# Nanobody variants against an Activator of Hsp90 ATPase-like protein

The surface this nanobody covers combines several helical segments, a short stretch of strand and neighboring loops, one rich in glycine. It belongs to an Activator of Hsp90 ATPase-like protein from Bacteroidota, possibly represented here by one domain.

Target sequence: MKKLEFKINIAANPQKVWDTMLNLETYQEWVGVSWPGSTYKGEWKQGQELRFVSTEGGGTLAKVEELQPQAYIFAKHIAVINNDGTEDRSSEIAQGWIGTTEAYTFTESNGGTELKVELHTSPEWESMFNEGWPDALAKLKEICERP

Starting nanobody: EVQLVESGGGLVQPGGSLRLSCAASGRHSHFLVMAWYRQAPGKGRELVAGIDIVGTADYADSVKGRFTISRDNAKNTLYLQMNSLRPEDTAVYYCVATNRFLTLDQLARPELFDYWGQGTLVTVSS

Predicted structure:
């Protein structure tokens, strides 16, 4: 596993950043800059499973291991989702995803928020994430900072 | 902007071999999925082979055992080794790519690939 870390300062309070990050319409907007067609199904609640999918159906299944509103999210990938909605836990790509993690930390600072994204992932994904996350976070900042 | 630039096409006799290359460059060009598509005269675009970022490949039945897809993530280059070429392999070959999360069963859906190269012509004729 390789640890990746991305940080961005957003001129909005943690509640605004949280709501914007997780609202389905804005989620699709900021994630879609780097990963077109991205959406999710499910609820952001501790212990629940979320389906991070494309509009075409394929994606990953993640469990929300810890969630502290407006402060912290920790999620773990547990399967790949096939286009037909079935779960894949045995293929080579699924084995590379299972056990990888995403963590989001929201720290209030001077009326704004420092958002930290931490990934533990396979080395093969590093270049794609390093290219994608900064642009996605810049878009999230832009949306949060709209009047 | 993303560029996919194919090379290695040409004229070859039946039974011959060619190796196609596709150099990917630009922002967001380390793709989750890359593939080769081809289009013969008067035909639609069809999948030849696809490969994911970890190197797992799948092939159209018509080329299985004759063609080998590979990628070099360090050089950001996709390859297609084509052996035992037949006149039916005559087509324009396209390098295609996406950052969509695709499973192998989705490779044959050309609308899911966001980026297409200009194509390279392969002619198999005696």
């Amino acid at each position: 596993m390789k640890k990746l870390e991305f940080k961005i300062n957003i001129a909005a309070n943690p509640q605004k950043v949280w709501d914007t990050m997780l609202n389905l319409e804005t989620y699709q907007e900021w994630v879609g800059v780097s990963w077109p067609g991205s959406t999710y199904k499910g609820e952001w609640k501790q212990g629940q499973e979320l389906r991070f999918v494309s509009t075409e159906g394929g994606g990953t299944l993640a469990k929300v291991e810890e969630l502290q509103p407006q402060a912290y999210i920790f999620a773990k990938h547990i399967a790949v989702i096939n286009n037909d909605g079935t779960e894949d836990r045995s293929s080579e790509i699924a084995q590379g995803w299972i056990g990888t993690t995403e963590a989001y930390t929201f720290t209030e600072s001077n009326g704004g928020t420092e958002l930290k994204v931490e990934l533990h992932t396979s080395p093969e994904w590093e270049s794609m994430f390093n290219e994608g996350w900064p642009d996605a976070l810049a878009k999230l900042k832009e949306i949060c900072e709209r009047p | 902007e993303v560029q996919l630039v194919e090379s290695g096409g040409g004229l070859v006799q039946p039974g011959g071999s060619l190796r196609l290359s596709c150099a990917a460059s630009g922002r967001h060009s380390h793709f989750l999925v890359m593939a080769w598509y081809r289009q013969a005269p008067g035909k639609g675009r069809e999948l030849v082979a696809g490969i994911d970022i970890v190197g797992t490949a799948d092939y159209a039945d018509s080329v299985k055992g004759r063609f080998t897809i590979s990628r070099d993530n360090a050089k950001n280059t996709l390859y297609l080794q084509m052996n035992s070429l037949r006149p039916e392999d005559t087509a324009v070959y396209y390098c295609v790519a996406t950052n969509r999360f695709l499973t192998l069963d989705q490779l044959a859906r050309p609308e899911l690939f966001d980026y297409w190269g200009q194509g390279t012509l392969v002619t198999v004729s005696s």

All structures and reported effects come from computational prediction, not measurement. Numbering is sequential along each chain and follows no antibody scheme. Each step makes replacements in the binding loops (CDR1 to CDR3) of the incumbent, the best design so far.

## Step 1: V54R and R100Y

Val54 in CDR2 gains a charge and Arg100 in CDR3 loses one. Neither has assignable contacts, because the starting nanobody cannot be placed reliably. The pair is computed to be unfavorable and is dropped. Placement remains uncertain, so contacts offer no explanation.

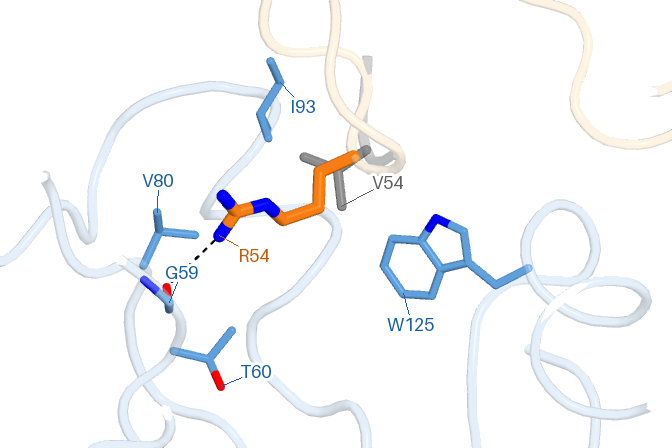
V54R near target Gly59, Thr60, Val80, Ile93 and Trp125 (old binder overlaid on the new pose), with the old side chain gray, the new orange and target residues blue. Throughout, dashed lines are the polar contacts of just the one model drawn; the text goes by what most predictions agree on, which may be fewer bonds.

## Step 2: L32I and G55K

Leu32 in CDR1 and Gly55 in CDR2 likewise have no known partners. With both replaced, the modelled interface improves greatly, giving a new incumbent. Ile32 rests against target Trp125, while Lys55 packs against target Glu124 and forms a salt bridge with it. Hydrophobic fit and charge pairing may both help settle the binder.

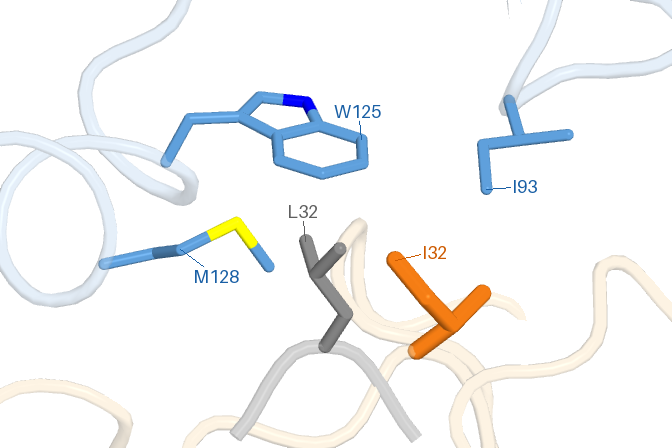
L32I beside target Ile93, Trp125 and Met128.

## Step 3: V33I and K55G

Val33 in CDR1 has no consistent target contact, whereas Lys55 pairs with target Glu124. The modelled interface deteriorates, and the incumbent stays. Neither new residue engages the target steadily, and binder framework residue Asn73 loses a hydrogen bond to Glu124. Releasing that glutamate is the likely cost, although V33I may contribute.

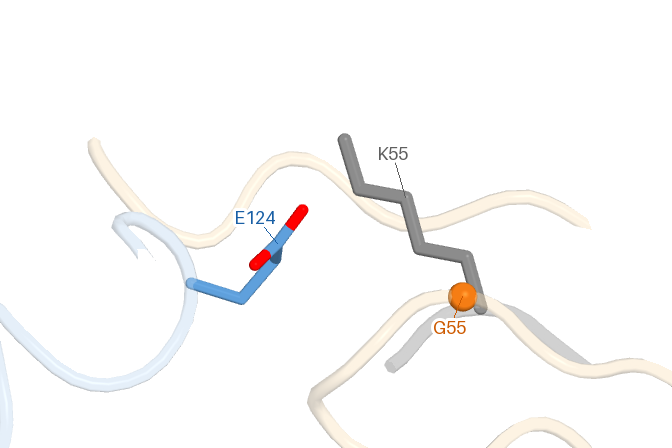
K55G with target Glu124.

## Step 4: R27N and F101Q

Arg27 in CDR1 forms a salt bridge with target Asp135 and a hydrogen bond to the backbone of target Val33. Phe101 in CDR3 lies against target Gly58, Gly59, Val80, Ile93 and Trp125, bonding backbone to backbone with Asn83. Replacing both is computed to be strongly unfavorable. The rejected variant has no reliable placement, plausibly because neutral amides supply neither the charge nor the broad nonpolar ring.

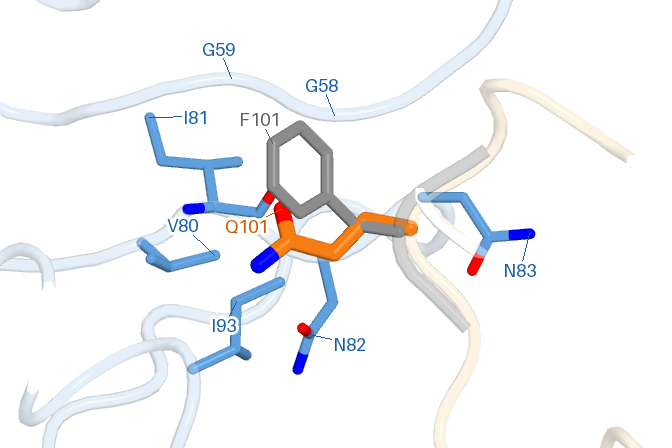
F101Q, overlaid on the earlier pose, among target Gly58, Gly59, Val80, Asn83 and Ile93.

## Step 5: H30W and Q106E

His30 in CDR1 contacts target Ser127, Met128 and Glu131, hydrogen bonding to the last. Gln106 in CDR3 grazes target Asn83. The modelled interface is essentially unchanged, so neither replacement is kept. Trp30 meets target Trp35, Met128 and Glu131, and Glu106 hydrogen bonds to Asn83. These gains may offset the lost histidine bond.

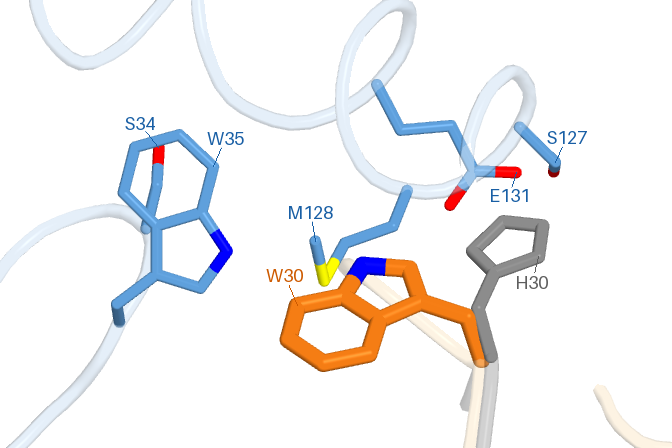
H30W among target Ser34, Trp35, Ser127, Met128 and Glu131.

## Step 6: S29A

Ser29 in CDR1 makes no lasting target contact. Removing its hydroxyl is computed to be favorable, and the replacement is retained. Ala29 only brushes target Glu131, but neighboring binder His28 trades a bond to the backbone of target Ser34 for packing against target Glu131 and Asp135 and a hydrogen bond to Asp135. The benefit appears indirect, through loop positioning.

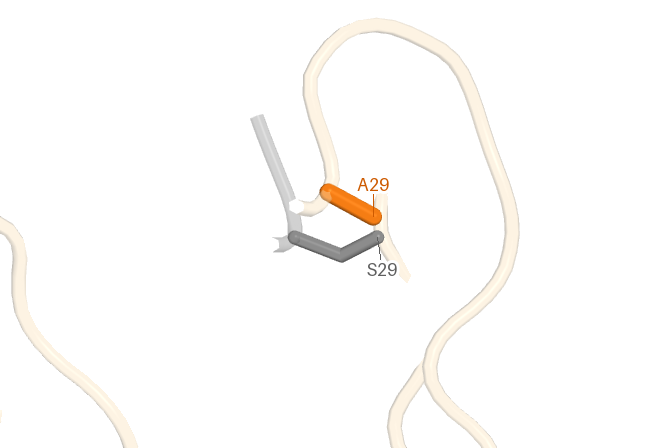
S29A, with no target residue close enough to draw.

## Step 7: T103I and Q106Y

In CDR3, Thr103 sits against target Asn82, and Gln106 skims target Asn83 and Asp84. The modelled interface deteriorates, so both replacements are discarded. Ile103 contacts target Val80 and Tyr106 contacts Asn83, while binder Phe101 exchanges target Gly58 and Asn82 for Thr60. The bulkier pair may displace that ring.

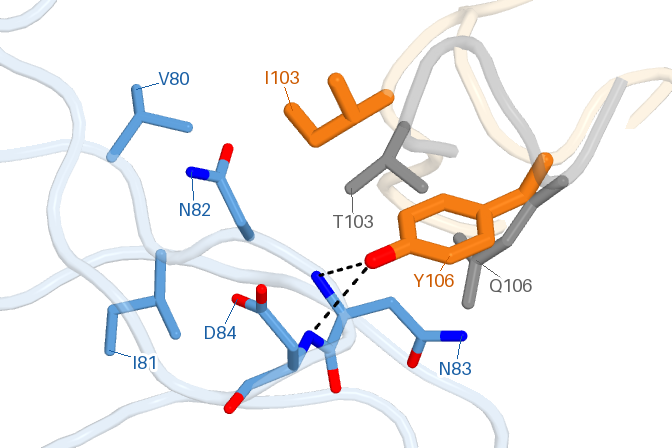
T103I and Q106Y near target Val80 through Asp84, with the old binder overlaid on the new pose.

## Step 8: V54G and F101Y

Val54 touches target Glu92 and Ile93, and Phe101 occupies its site between the target's glycine-rich loop, Val80, Ile93 and Trp125. The result is computed to be highly unfavorable, and the incumbent stands. No dependable pose remains. Burying a tyrosine hydroxyl, losing the valine's packing, or both could be responsible.

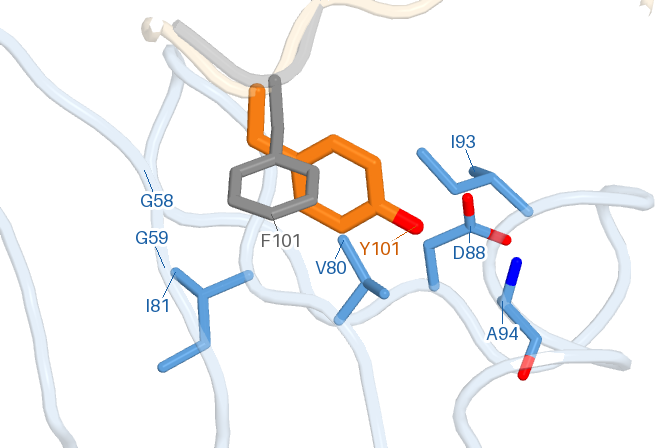
F101Y, overlaid on the earlier pose, among target Gly58, Gly59, Val80, Asp88 and Ile93.

## Step 9: I53L and L102Y

Ile53 in CDR2 leans on target Trp125, and Leu102 in CDR3 on target Asn83. The modelled interface deteriorates sharply, and the pair is rejected. Both new residues keep those partners and Leu53 also reaches target Glu124, but binder Lys55 loses its salt bridge there and Asn73 a hydrogen bond. Altered branching may shift CDR2, though the tyrosine's effect cannot be separated.

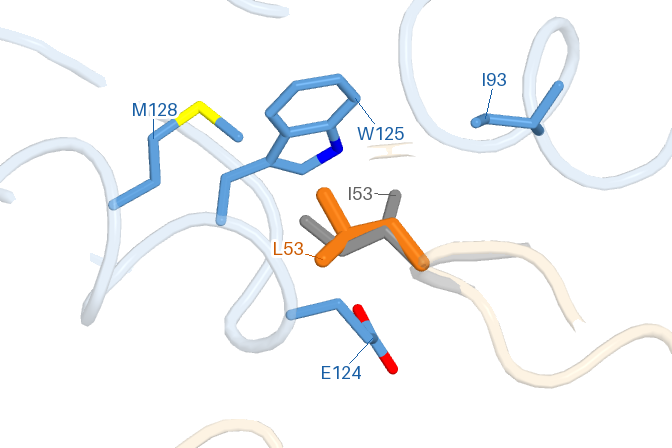
I53L beside target Ile93, Glu124, Trp125 and Met128.

## Step 10: L107W and F113Y

Neither Leu107 nor Phe113 in CDR3 touches the target consistently. The modelled interface improves, and both replacements enter the incumbent. Trp107 and Tyr113 also lack steady partners, while binder Arg100 and Leu102 cease packing against target Asn83. The contacts do not explain the gain.

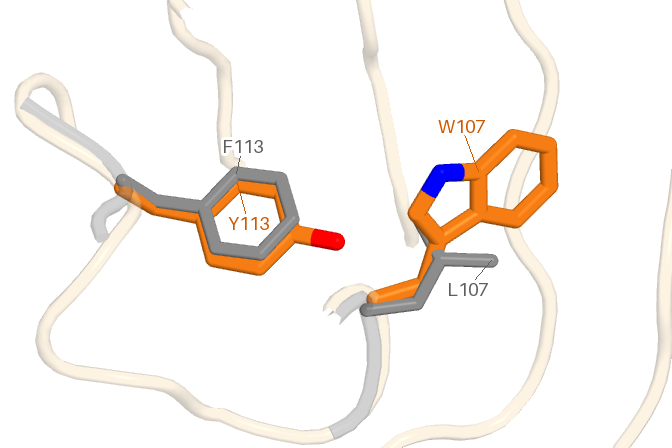
L107W and F113Y, with no target residue near enough to show.

## Step 11: H30E and T56K

His30 hydrogen bonds to target Glu131 and contacts Ser127 and Met128, while Thr56 in CDR2 just reaches target Glu92. These charged replacements are computed to be strongly unfavorable and are dropped. Glu30 puts a negative charge beside Glu131, suggesting repulsion. Lys56 lies against Glu92, but binder Lys55 loses its salt bridge to target Glu124, another possible cost.

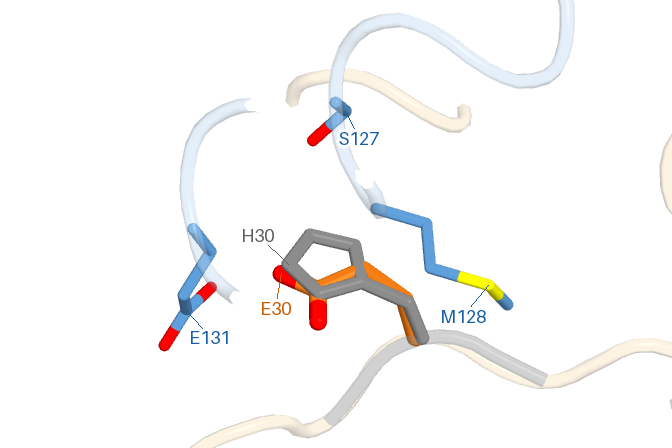
H30E beside target Ser127, Met128 and Glu131.

## Step 12: T103I and Q106L

Thr103 contacts target Asn82, and Gln106 now hydrogen bonds to target Asn83. The modelled interface deteriorates greatly, leaving the incumbent in place. Both new side chains settle against Asn83 but cannot hydrogen bond to it. CDR1 gains backbone bonds to target Glu131, yet binder Lys55 releases target Glu124. This asparagine-lined edge may prefer polar partners.

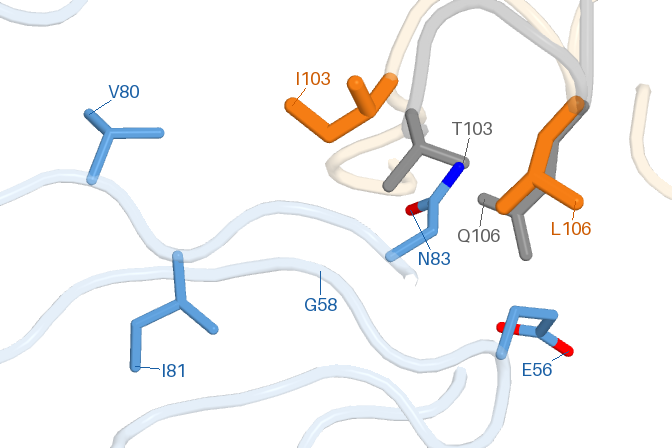
T103I and Q106L near target Glu56, Gly58, Val80, Ile81 and Asn83, with the old binder overlaid on the new pose.

## Step 13: R27K and L112K

Arg27 pairs with target Asp135, and Leu112 in CDR3 lightly touches target Asn83. The computed effect is about neutral, and the incumbent remains. Lys27 merely brushes target Glu131 and Asp135, while Lys112 and the backbone of binder Phe101 gain hydrogen bonds to Asn83, perhaps compensating for the lost salt bridge.

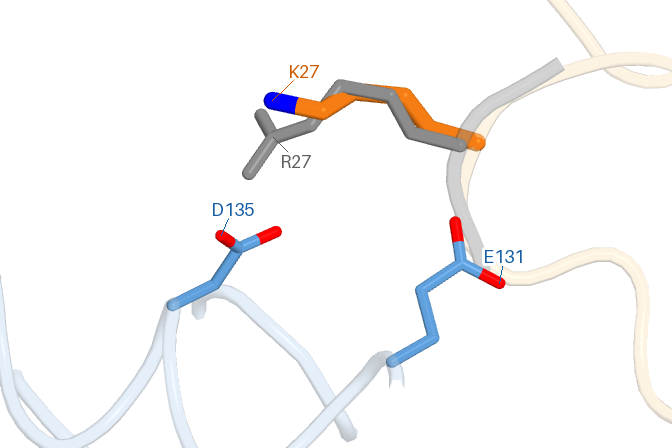
R27K with target Glu131 and Asp135.

## Step 14: A29L

Ala29 makes only glancing contact with target Glu131. Enlarging it is computed to be unfavorable, so alanine stays. Leu29 finds no steady partner, and in CDR2, Ile53 leaves target Ile93 and Lys55 leaves target Glu124. Since alanine also outperforms serine, a small nonpolar residue may best support the loop arrangement.

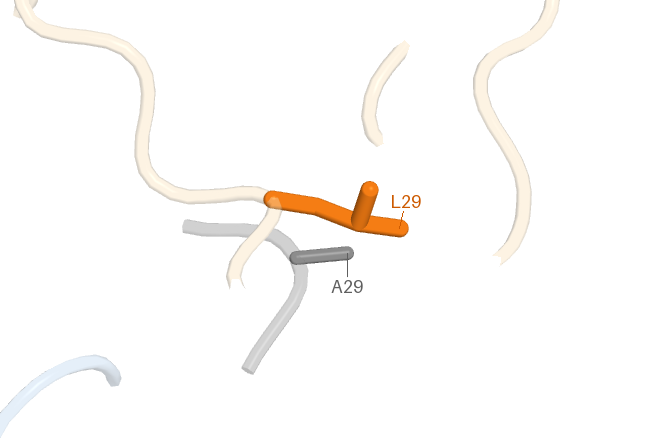
A29L, with no target residue within drawing range.

## Step 15: L102I

Leu102 now only grazes target Asn83. With its isomer in place, the modelled interface holds about level, and the replacement is not adopted. Ile102 makes the same marginal contact, suggesting that branching matters little here.

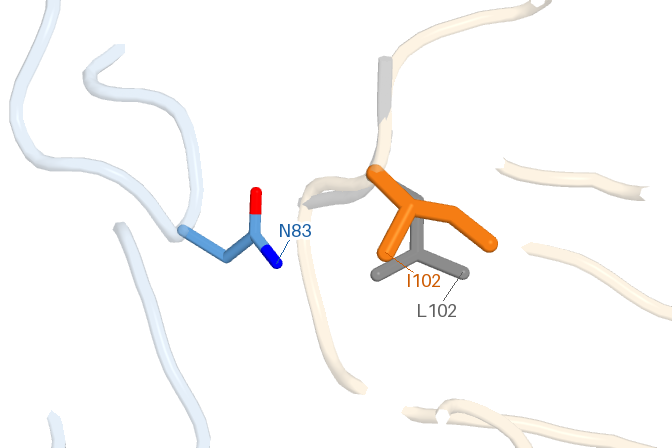
L102I beside target Asn83.

## Step 16: I32T and T103S

Ile32 rests on target Trp125, and Thr103 on target Asn82. Shrinking both is computed to be highly unfavorable, and neither change is kept. Thr32 scarcely reaches target Ile93 and Trp125, Ser103 has no steady contact, and binder Lys55 loses its salt bridge. Reduced packing at either site could loosen the fit.

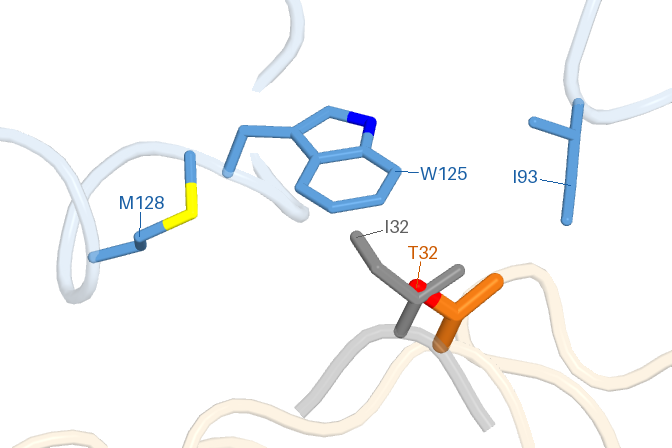
I32T near target Ile93, Trp125 and Met128.

## Step 17: H28Y and V54G

His28 contacts target Ser34, Glu131 and Asp135, while Val54 covers target Glu92 and Ile93. The modelled interface deteriorates severely, and the incumbent holds. Tyr28 remains well connected, hydrogen bonding to Ser34 and Asp135, but Gly54 makes only faint contacts and binder Lys55 leaves target Glu124. Losing valine is a plausible cause, as in step 8, though neither step isolates it.

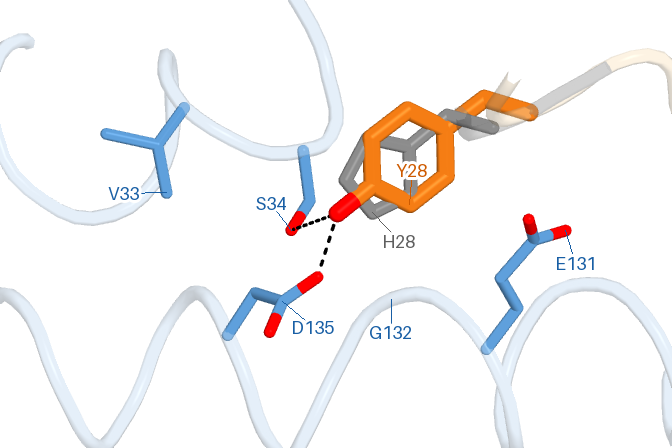
H28Y among target Val33, Ser34, Glu131, Gly132 and Asp135.

## Step 18: T56V and T103G

Thr56 skims target Glu92, and Thr103 lies against target Asn82. The pair is computed to be strongly unfavorable and is set aside. Val56 packs against Glu92, Gly103 hardly meets Asn82, and binder Lys55 loses its packing against target Glu124. Glycine may loosen CDR3, or valine may suit its acidic neighbor poorly.

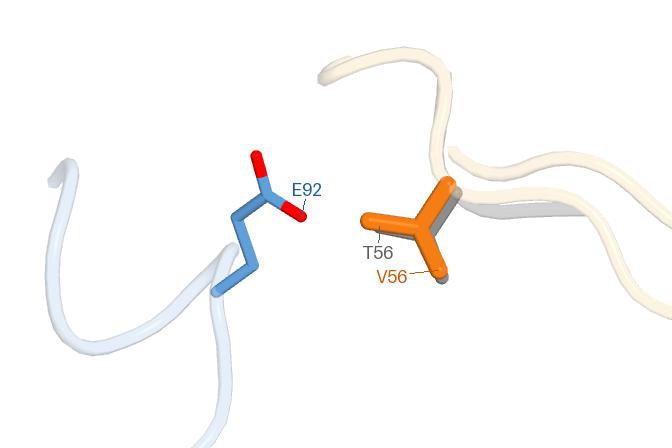
T56V beside target Glu92.

## The resulting design and the target's preferences

The best design is the incumbent from step 10, carrying S29A, L32I, G55K, L107W and F113Y. Its interface is confidently predicted and computed to be far more favorable than that of the start.

Final nanobody: EVQLVESGGGLVQPGGSLRLSCAASGRHAHFIVMAWYRQAPGKGRELVAGIDIVKTADYADSVKGRFTISRDNAKNTLYLQMNSLRPEDTAVYYCVATNRFLTLDQWARPELYDYWGQGTLVTVSS

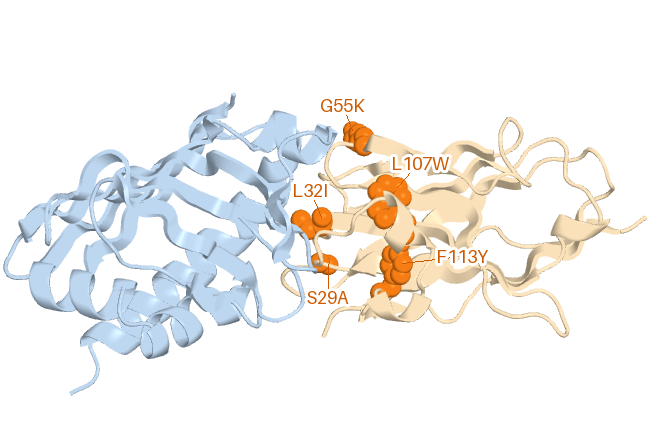
The final complex, with the target pale blue, the binder pale orange and side chains that differ from the start as orange spheres.

The predictions favor a nonpolar center: binder Phe101 against the target's glycine-rich loop, Val80, Ile93 and Trp125, supported by the binder's beta-branched Ile32, Ile53 and Val54 around the last two.

At the acidic rim, they favor positive charges and hydrogen bond donors. Binder Lys55 and Asn73 engage target Glu124, and the lysine's salt bridge disappears in many unfavorable variants. Binder Arg27, His28 and His30 cover target Glu131 and Asp135, and binder Arg100 pairs with target Glu56. The binder's polar Thr103 and Gln106 suit target Asn82 and Asn83. Binder Ala29 and the Trp107 and Tyr113 pair are favored despite little direct contact.

The modelled results argue against leucine at binder position 29. More tentatively, because the replacements come in pairs, they also discourage an acid at 30, trimming the side chains at 32, 54 or 55, adding polarity at 101, and replacing threonine at 103.